The target is a 2Fe-2S ferredoxin from Pseudomonadota.

Target sequence: MSDGEPFYRTHVFCCINRRADGHPRGCCAAKGTVKLRAHLKERVKMLGIEKVRVNASQCLDRCELGPTMVIYPEGTWYTYRTKEDLDEILERHILKGERVERLLLHPDQEEPDEARINGAEIRAAE

Starting antibody Fv, numbered sequentially along each chain: VH: QVQLVQSGAEVKKPGASVKVSCKASGYTFTDHDINWVRQAPGQGLEWMGEINPGSGIAYYDEKFQGRVTMTRDTSISTAYMELSRLRSDDTAVYYCARDYYDDDDNDEYWGQGTTVTVSS VL: DIQMTQSPSFLSASVGDRVTITCRASQSIYGFLAWYQQKPEKAPKRLIYKASTLDSGVPSRFSGSGSGTEFTLTISSLQPEDFATYYCQQPYTNYYTFGQGTKLEIK

Backbone model:
């Protein structure tokens, strides 16, 4: 039974919430998510991908795991660090319906697994 | 209005260090990355690195890895670039620039430049 | 690192000429390319971003095209104020790179 074709087949919600400096939970915006979301949004636009929307969101209540996003209708949660991570999410999840296992977050997770995320290396200055 | 104001010209001897400041105003300092770009006399533009002022995480070009440190003080909206073990070929104008903002705000802003001269 | 190679390095032209500057990336940067103009003793000024989008206030005689690895800046009718050095730049990765520059001089 169908309610007709939805306006969008995929919604990506990227947290860009900003909090006061020094807030103990931190925030995604301070981790660069405004620029990172803009990269993903522009890639979707440049590829001409229809019915996919890359939304900016307020806090998704997983600040300690940030940067965070959730993708519907699947309800899949990711953390990410780099533009390359976002390209992988685009190419595998958004385009092919595959999960990017190294970036997945699960409901009981309390902190990022940096070793798992670094199946592609974090490119920090040290 | 957005403005980036850099510290004044420096004259250094080989082996010394220099620290250039870039004070930002007219926007939320932690919303945009700060890039550092230099230009030696008669030469092209050379990207040195960028810093996220919110996290303090920086990315450095390979040529400067190990000699450059980019930092910031969010309480005074100021970014810093420090280059150590200076050589005569580090003589250049050093620029800071606010990173491009991709939504409907796409304006880019540059500091006025800081001349650093390294001579024996 | 993504290398950006401009061609030509030097260009001599007359007012009213159509000029073309090319930029090649060592790997795909999709449409993430900017063009900068720099006059002596001044900070660079961005003219074009996302390969083909003009910055505010940039005259319509400037245009950009290309995607992937090959990009072009065109000035359709050169004006006296256009004699400058032009740079391409990729902001696709976290490690930006500039082309080596193209100096455009009066013939």
């Amino acid at each position: 039974m169908s309610d007709g074709e939805p306006f969008y087949r995929t919604h990506v919600f990227c947290c860009i919430n900003r909090r006061a400096d020094g807030h103990p939970r931190g925030c995604c915006a301070a981790k660069g998510t405004v620029k990172l979301r803009a990269h993903l949004k522009e890639r979707v636009k440049m590829l001409g991908i229809e019915k996919v929307r890359v939304n900016a969101s307020q806090c998704l209540d997983r600040c300690e795991l940030g940067p965070t996003m959730v993708i519907y209708p699947e309800g899949t949660w990711y953390t990410y660090r780099t533009k390359e991570d976002l390209d992988e999410i685009l190419e595998r999840h958004i385009l092919k319906g595959e999960r990017v296992e190294r970036l997945l977050l699960h409901p009981d997770q309390e902190e990022p697994d940096e070793a798992r995320i670094n199946g592609a290396e974090i490119r920090a200055a040290e | 209005q957005v403005q980036l104001v850099q510290s004044g010209a420096e004259v250094k001897k080989p082996g010394a260090s220099v620290k250039v400041s870039c004070k930002a105003s007219g926007y939320t300092f932690t919303d945009h990355d700060i890039n550092w770009v230099r230009q030696a006399p008669g030469q092209g533009l050379e990207w040195m690195g960028e810093i996220n002022p919110g996290s303090g995480i920086a990315y450095y070009d390979e040529k400067f890895q190990g000699r450059v440190t980019m930092t910031r003080d969010t309480s005074i909206s100021t970014a810093y670039m420090e280059l150590s073990r200076l050589r005569s070929d580090d003589t250049a104008v050093y620029y800071c620039a606010r990173d491009y903002y991709d939504d409907d705000d796409n304006d880019e802003y540059w500091g006025q430049g800081t001349t650093v001269t390294v001579s024996s | 690192d993504i290398q950006m190679t401009q061609s030509p390095s030097f260009l001599s032209a007359s007012v009213g000429d159509r000029v073309t500057i090319t930029c090649r990336a060592s790997q795909s940067i999709y449409g993430f390319l900017a063009w900068y103009q720099q006059k002596p003793e001044k900070a660079p000024k961005r003219l074009i971003y996302k390969a083909s989008t003009l910055d505010s206030g940039v005259p319509s005689r400037f245009s950009g095209s290309g995607s992937g690895t090959e990009f072009t800046l065109t000035i359709s009718s050169l004006q006296p104020e256009d004699f400058a050095t032009y740079y391409c730049q990729q902001p696709y990765t976290n490690y930006y790179t500039f082309g080596q520059g193209t100096k455009l001089e009066i013939k």

All structures and binding outcomes here were predicted by computer, and none was measured.

## Variant 1: VH E50F + VL Y95I

In the starting design, the first template, VH E50 formed a salt bridge with target K35, while VL Y95 had no consistent contact. The predicted effect was negative. No reliable pose emerged, possibly because phenylalanine could not balance the lysine's charge, though either swap could have been responsible.

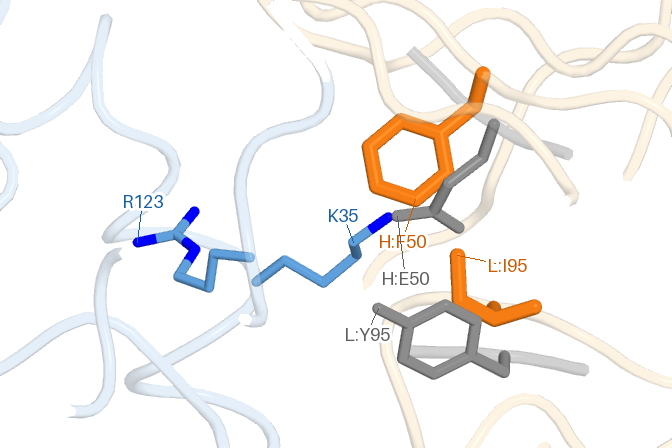
VH E50F + VL Y95I with target K35 and R123, showing old side chains in gray, new ones in orange and target residues in blue. The close-ups each come from a single predicted structure, whose polar contacts are dashed; the description keeps to bonds found in a majority of the models.

## Variant 2: VH G54Y + VL F32I + VL P91W

VH G54 grazed target A30, VL F32 lay against target H39, E42, R43 and M46, and the VL P91 backbone hydrogen-bonded to target K83. Together the swaps had a strongly negative predicted effect. The binder could not be placed with confidence, perhaps because new rings crowded the interface while a useful one was removed.

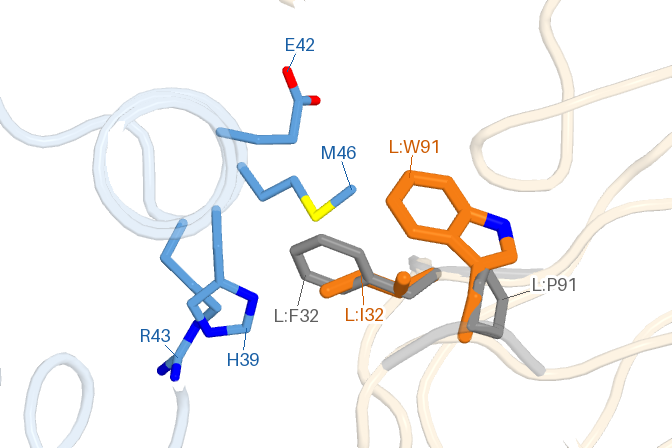
VL F32I + VL P91W laid onto the template's pose, with target H39, E42, R43 and M46.

## Variant 3: VH A58K + VH D99E + VL F32Y

VH A58 had no stable contact, VH D99 paired with target K35, and VL F32 covered target H39, E42, R43 and M46. The predicted effect was positive, and this variant became the template.

In a shifted pose, VH E99 kept the salt bridge and also rested against target K35. VL Y32 hydrogen-bonded to the target backbone at E42 and R43, while VH K58 only brushed target A124. VH D33 and VH E50 switched their salt bridges from target K35 to K83. The longer acid and the added hydroxyl may both have helped.

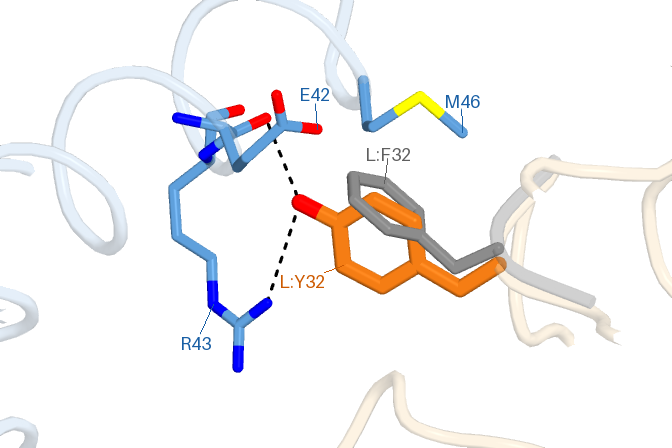
VL F32Y with target E42, R43 and M46, the old binder laid onto the new pose.

## Variant 4: VH G54K + VL Y30R

VH G54 skimmed target A30, K31 and G32, and VL Y30 leaned on target L47. This pair's predicted effect was strongly negative. No dependable pose remained. Lysine may not have fitted so near the target backbone, and arginine was probably a poorer partner for leucine.

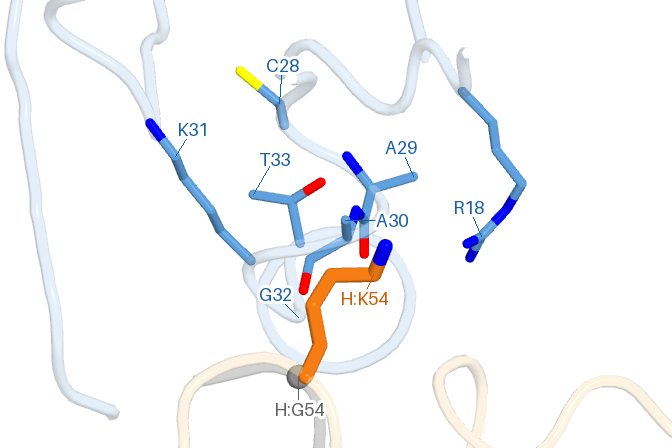
VH G54K laid onto the template's pose, with target R18 and C28 through T33.

## Variant 5: VH Y59D

VH Y59 lay against target K83 and E84, hydrogen-bonding to E84 and the K83 backbone. On its own, the swap had a large negative predicted effect. The pose became uncertain, probably because aspartate gave up the ring's packing and brought a negative charge near target E84.

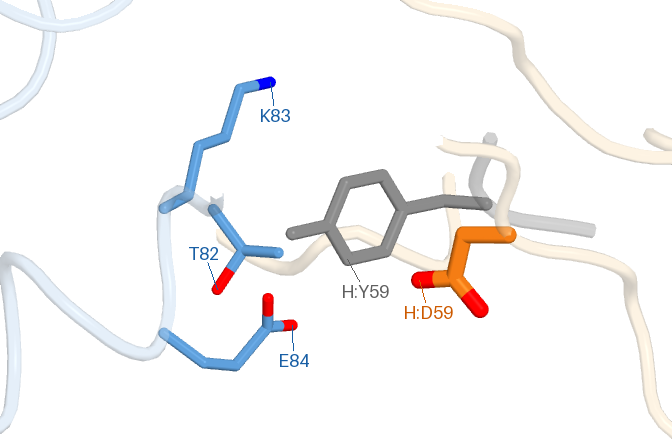
VH Y59D with target T82, K83 and E84.

## Variant 6: VH T28W + VH E50Y

VH T28 scarcely reached target R18, and VH E50 held a salt bridge with target K83. With a positive predicted effect, both swaps entered the template.

VH W28 now packed against target R18, and VH Y50 hydrogen-bonded to target K83. Elsewhere, VH T30 and VH Y100 gained hydrogen bonds, while VH Y59 and VL Y32 lost bonds to the target backbone. Tryptophan's broad ring suits arginine's flat, charged end, which may explain part of the gain.

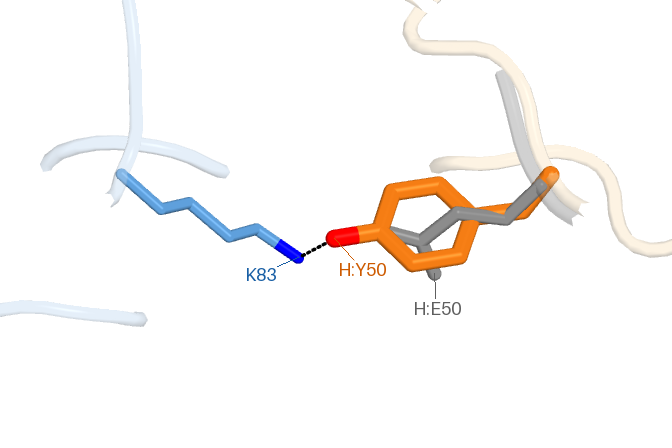
VH E50Y with target K83.

## Variant 7: VH W28Q + VH D33R

VH W28 rested on target R18, while VH D33 touched target K35 and formed a salt bridge with target K83. The predicted effect proved strongly negative. The complex lacked a trustworthy pose. An arginine facing these lysines was probably repelled, and losing the tryptophan may have added to the cost.

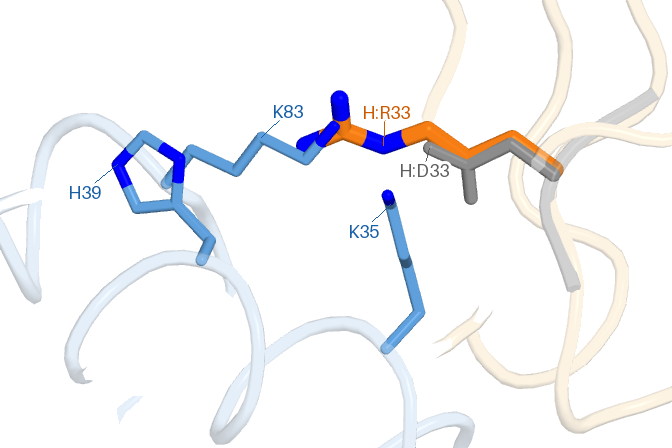
VH D33R laid onto the template's pose, with target K35, H39 and K83.

## Variant 8: VH I57T + VH Y100H + VL N94D

VH I57 sat against target T82, and VH Y100 hydrogen-bonded to target E42 and, through its own backbone, to target K35. VL N94 touched target K83 and hydrogen-bonded to target E84. The combination had a strongly negative predicted effect and gave no reliable pose. Repulsion between VL D94 and target E84 was one plausible cause, and the smaller VH side chains another.

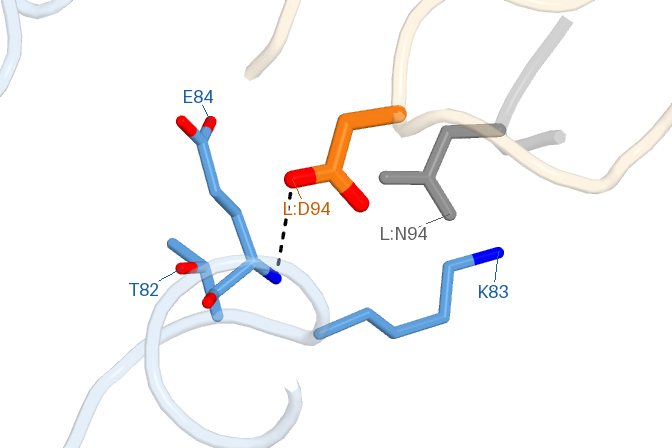
VL N94D with target T82, K83 and E84.

## Variant 9: VL Y32F

VL Y32 lay against target E42 and M46 and hydrogen-bonded to target R43. The predicted effect of restoring phenylalanine was strongly negative. Confidence in the pose vanished with the loss of just a hydroxyl, suggesting that its hydrogen bond mattered in this template, although the starting design had docked without it.

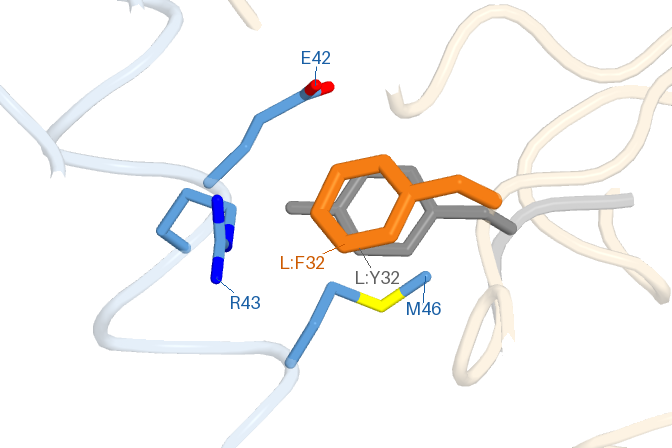
VL Y32F with target E42, R43 and M46.

## Variant 10: VH W28T

VH W28 covered target R18. Returning to threonine had a large negative predicted effect and left the pose unresolved. Earlier templates had tolerated threonine, so the ring's contact with the arginine seemed especially important once VH Y50 was present.

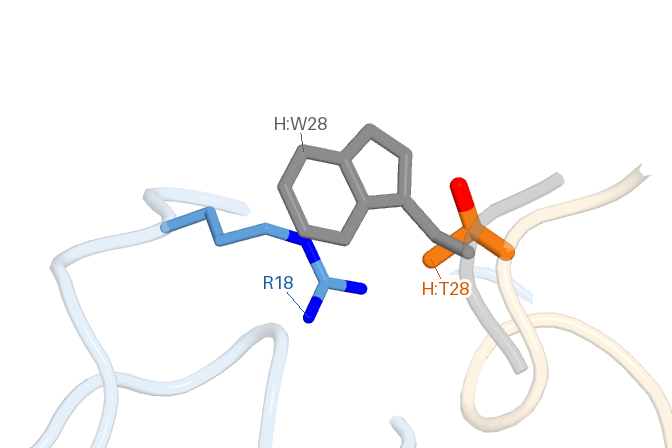
VH W28T with target R18.

## Variant 11: VH Y59N + VL Y92F

VH Y59 packed against and hydrogen-bonded to target E84. VL Y92 lay on target R43 and bonded to it through its own backbone. Here the predicted effect was negative.

VL F92 kept those contacts, whereas VH N59 hardly reached target E84, and other VH contacts rearranged. As with VH Y59D, losing the tyrosine at VH 59 was the likely cause, though this variant did not isolate it.

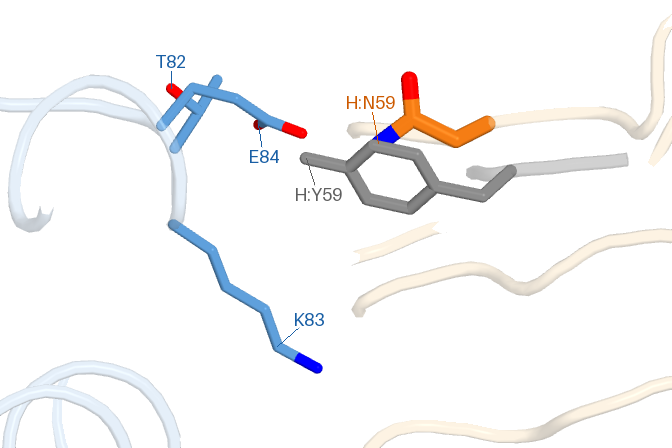
VH Y59N with target T82, K83 and E84.

## Variant 12: VH Y50F + VH D103K

VH Y50 hydrogen-bonded to target K83, and VH D103 formed salt bridges with target R37 and K41. The predicted effect was strongly negative, with no credible pose. Reversing the charge beside this basic patch probably caused repulsion, and the missing hydroxyl may also have counted.

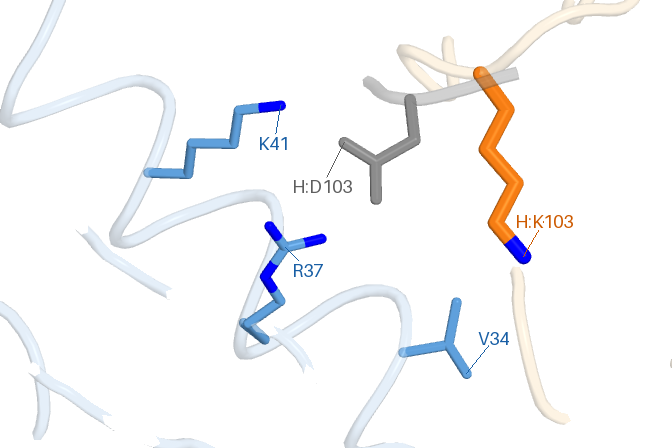
VH D103K laid onto the template's pose, with target V34, R37 and K41.

## Variant 13: VL N94Y

VL N94 touched target K83 and hydrogen-bonded to target E84. The swap's predicted effect was positive, and it joined the template. VL Y94 spread across target K83, E84 and D87 and hydrogen-bonded to D87. The larger ring probably helped by covering more of this helix while keeping a polar tip.

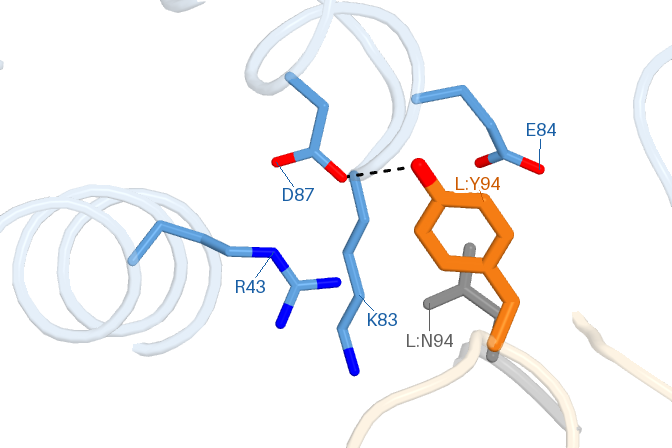
VL N94Y with target R43, K83, E84 and D87.

## Variant 14: VH S55E

VH S55 shared a backbone-to-backbone hydrogen bond with target K31. The predicted effect was strongly negative, so the template stayed unchanged.

VH E55 merely rested against target K31. VH Y50, VH Y100 and VL Y32 lost hydrogen bonds, and VH D102 gained a salt bridge with target K41 but neared the like-charged target E42. The longer side chain may have displaced the binder.

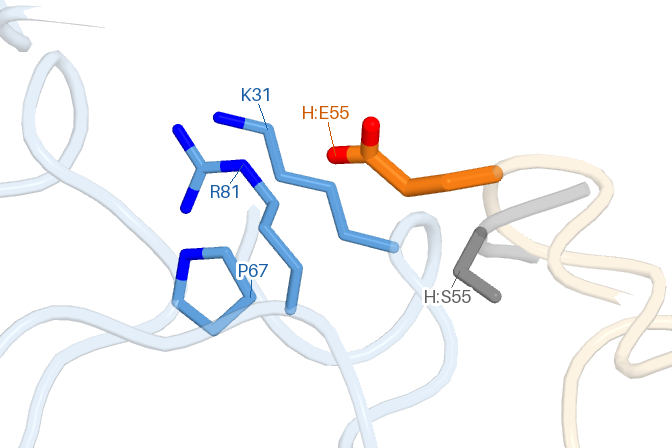
VH S55E with target K31, P67 and R81.

## What the predictions favor

The best design was variant 13, carrying VH T28W + VH E50Y + VH A58K + VH D99E + VL F32Y + VL N94Y. Relative to the start, the predicted effect was strongly positive, and the interface was modelled with confidence.

Final sequence: VH: QVQLVQSGAEVKKPGASVKVSCKASGYWFTDHDINWVRQAPGQGLEWMGYINPGSGIKYYDEKFQGRVTMTRDTSISTAYMELSRLRSDDTAVYYCAREYYDDDDNDEYWGQGTTVTVSS VL: DIQMTQSPSFLSASVGDRVTITCRASQSIYGYLAWYQQKPEKAPKRLIYKASTLDSGVPSRFSGSGSGTEFTLTISSLQPEDFATYYCQQPYTYYYTFGQGTKLEIK

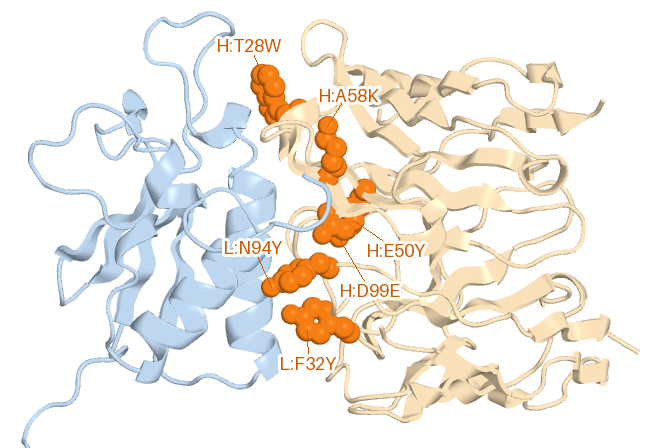
The final complex, with the target pale blue, the binder pale orange and side chains that differ from the start as orange spheres.

The predictions favor aromatic side chains against this target's long, charged residues. Single swaps support tryptophan at VH 28 for target R18, and tyrosines at VL 32 for target R43, VH 59 for target E84 and VL 94 for target K83, E84 and D87.

With evidence only from combined swaps, they also favor acids at VH 33, VH 99 and VH 103, which finally faced target K83, K35 and K45 respectively, and tyrosine at VH 50 for target K83. They disfavor positive charge at VH 33 or VH 103, aspartate near target E84, and large side chains at VH 54 or VH 55, where the two backbones meet.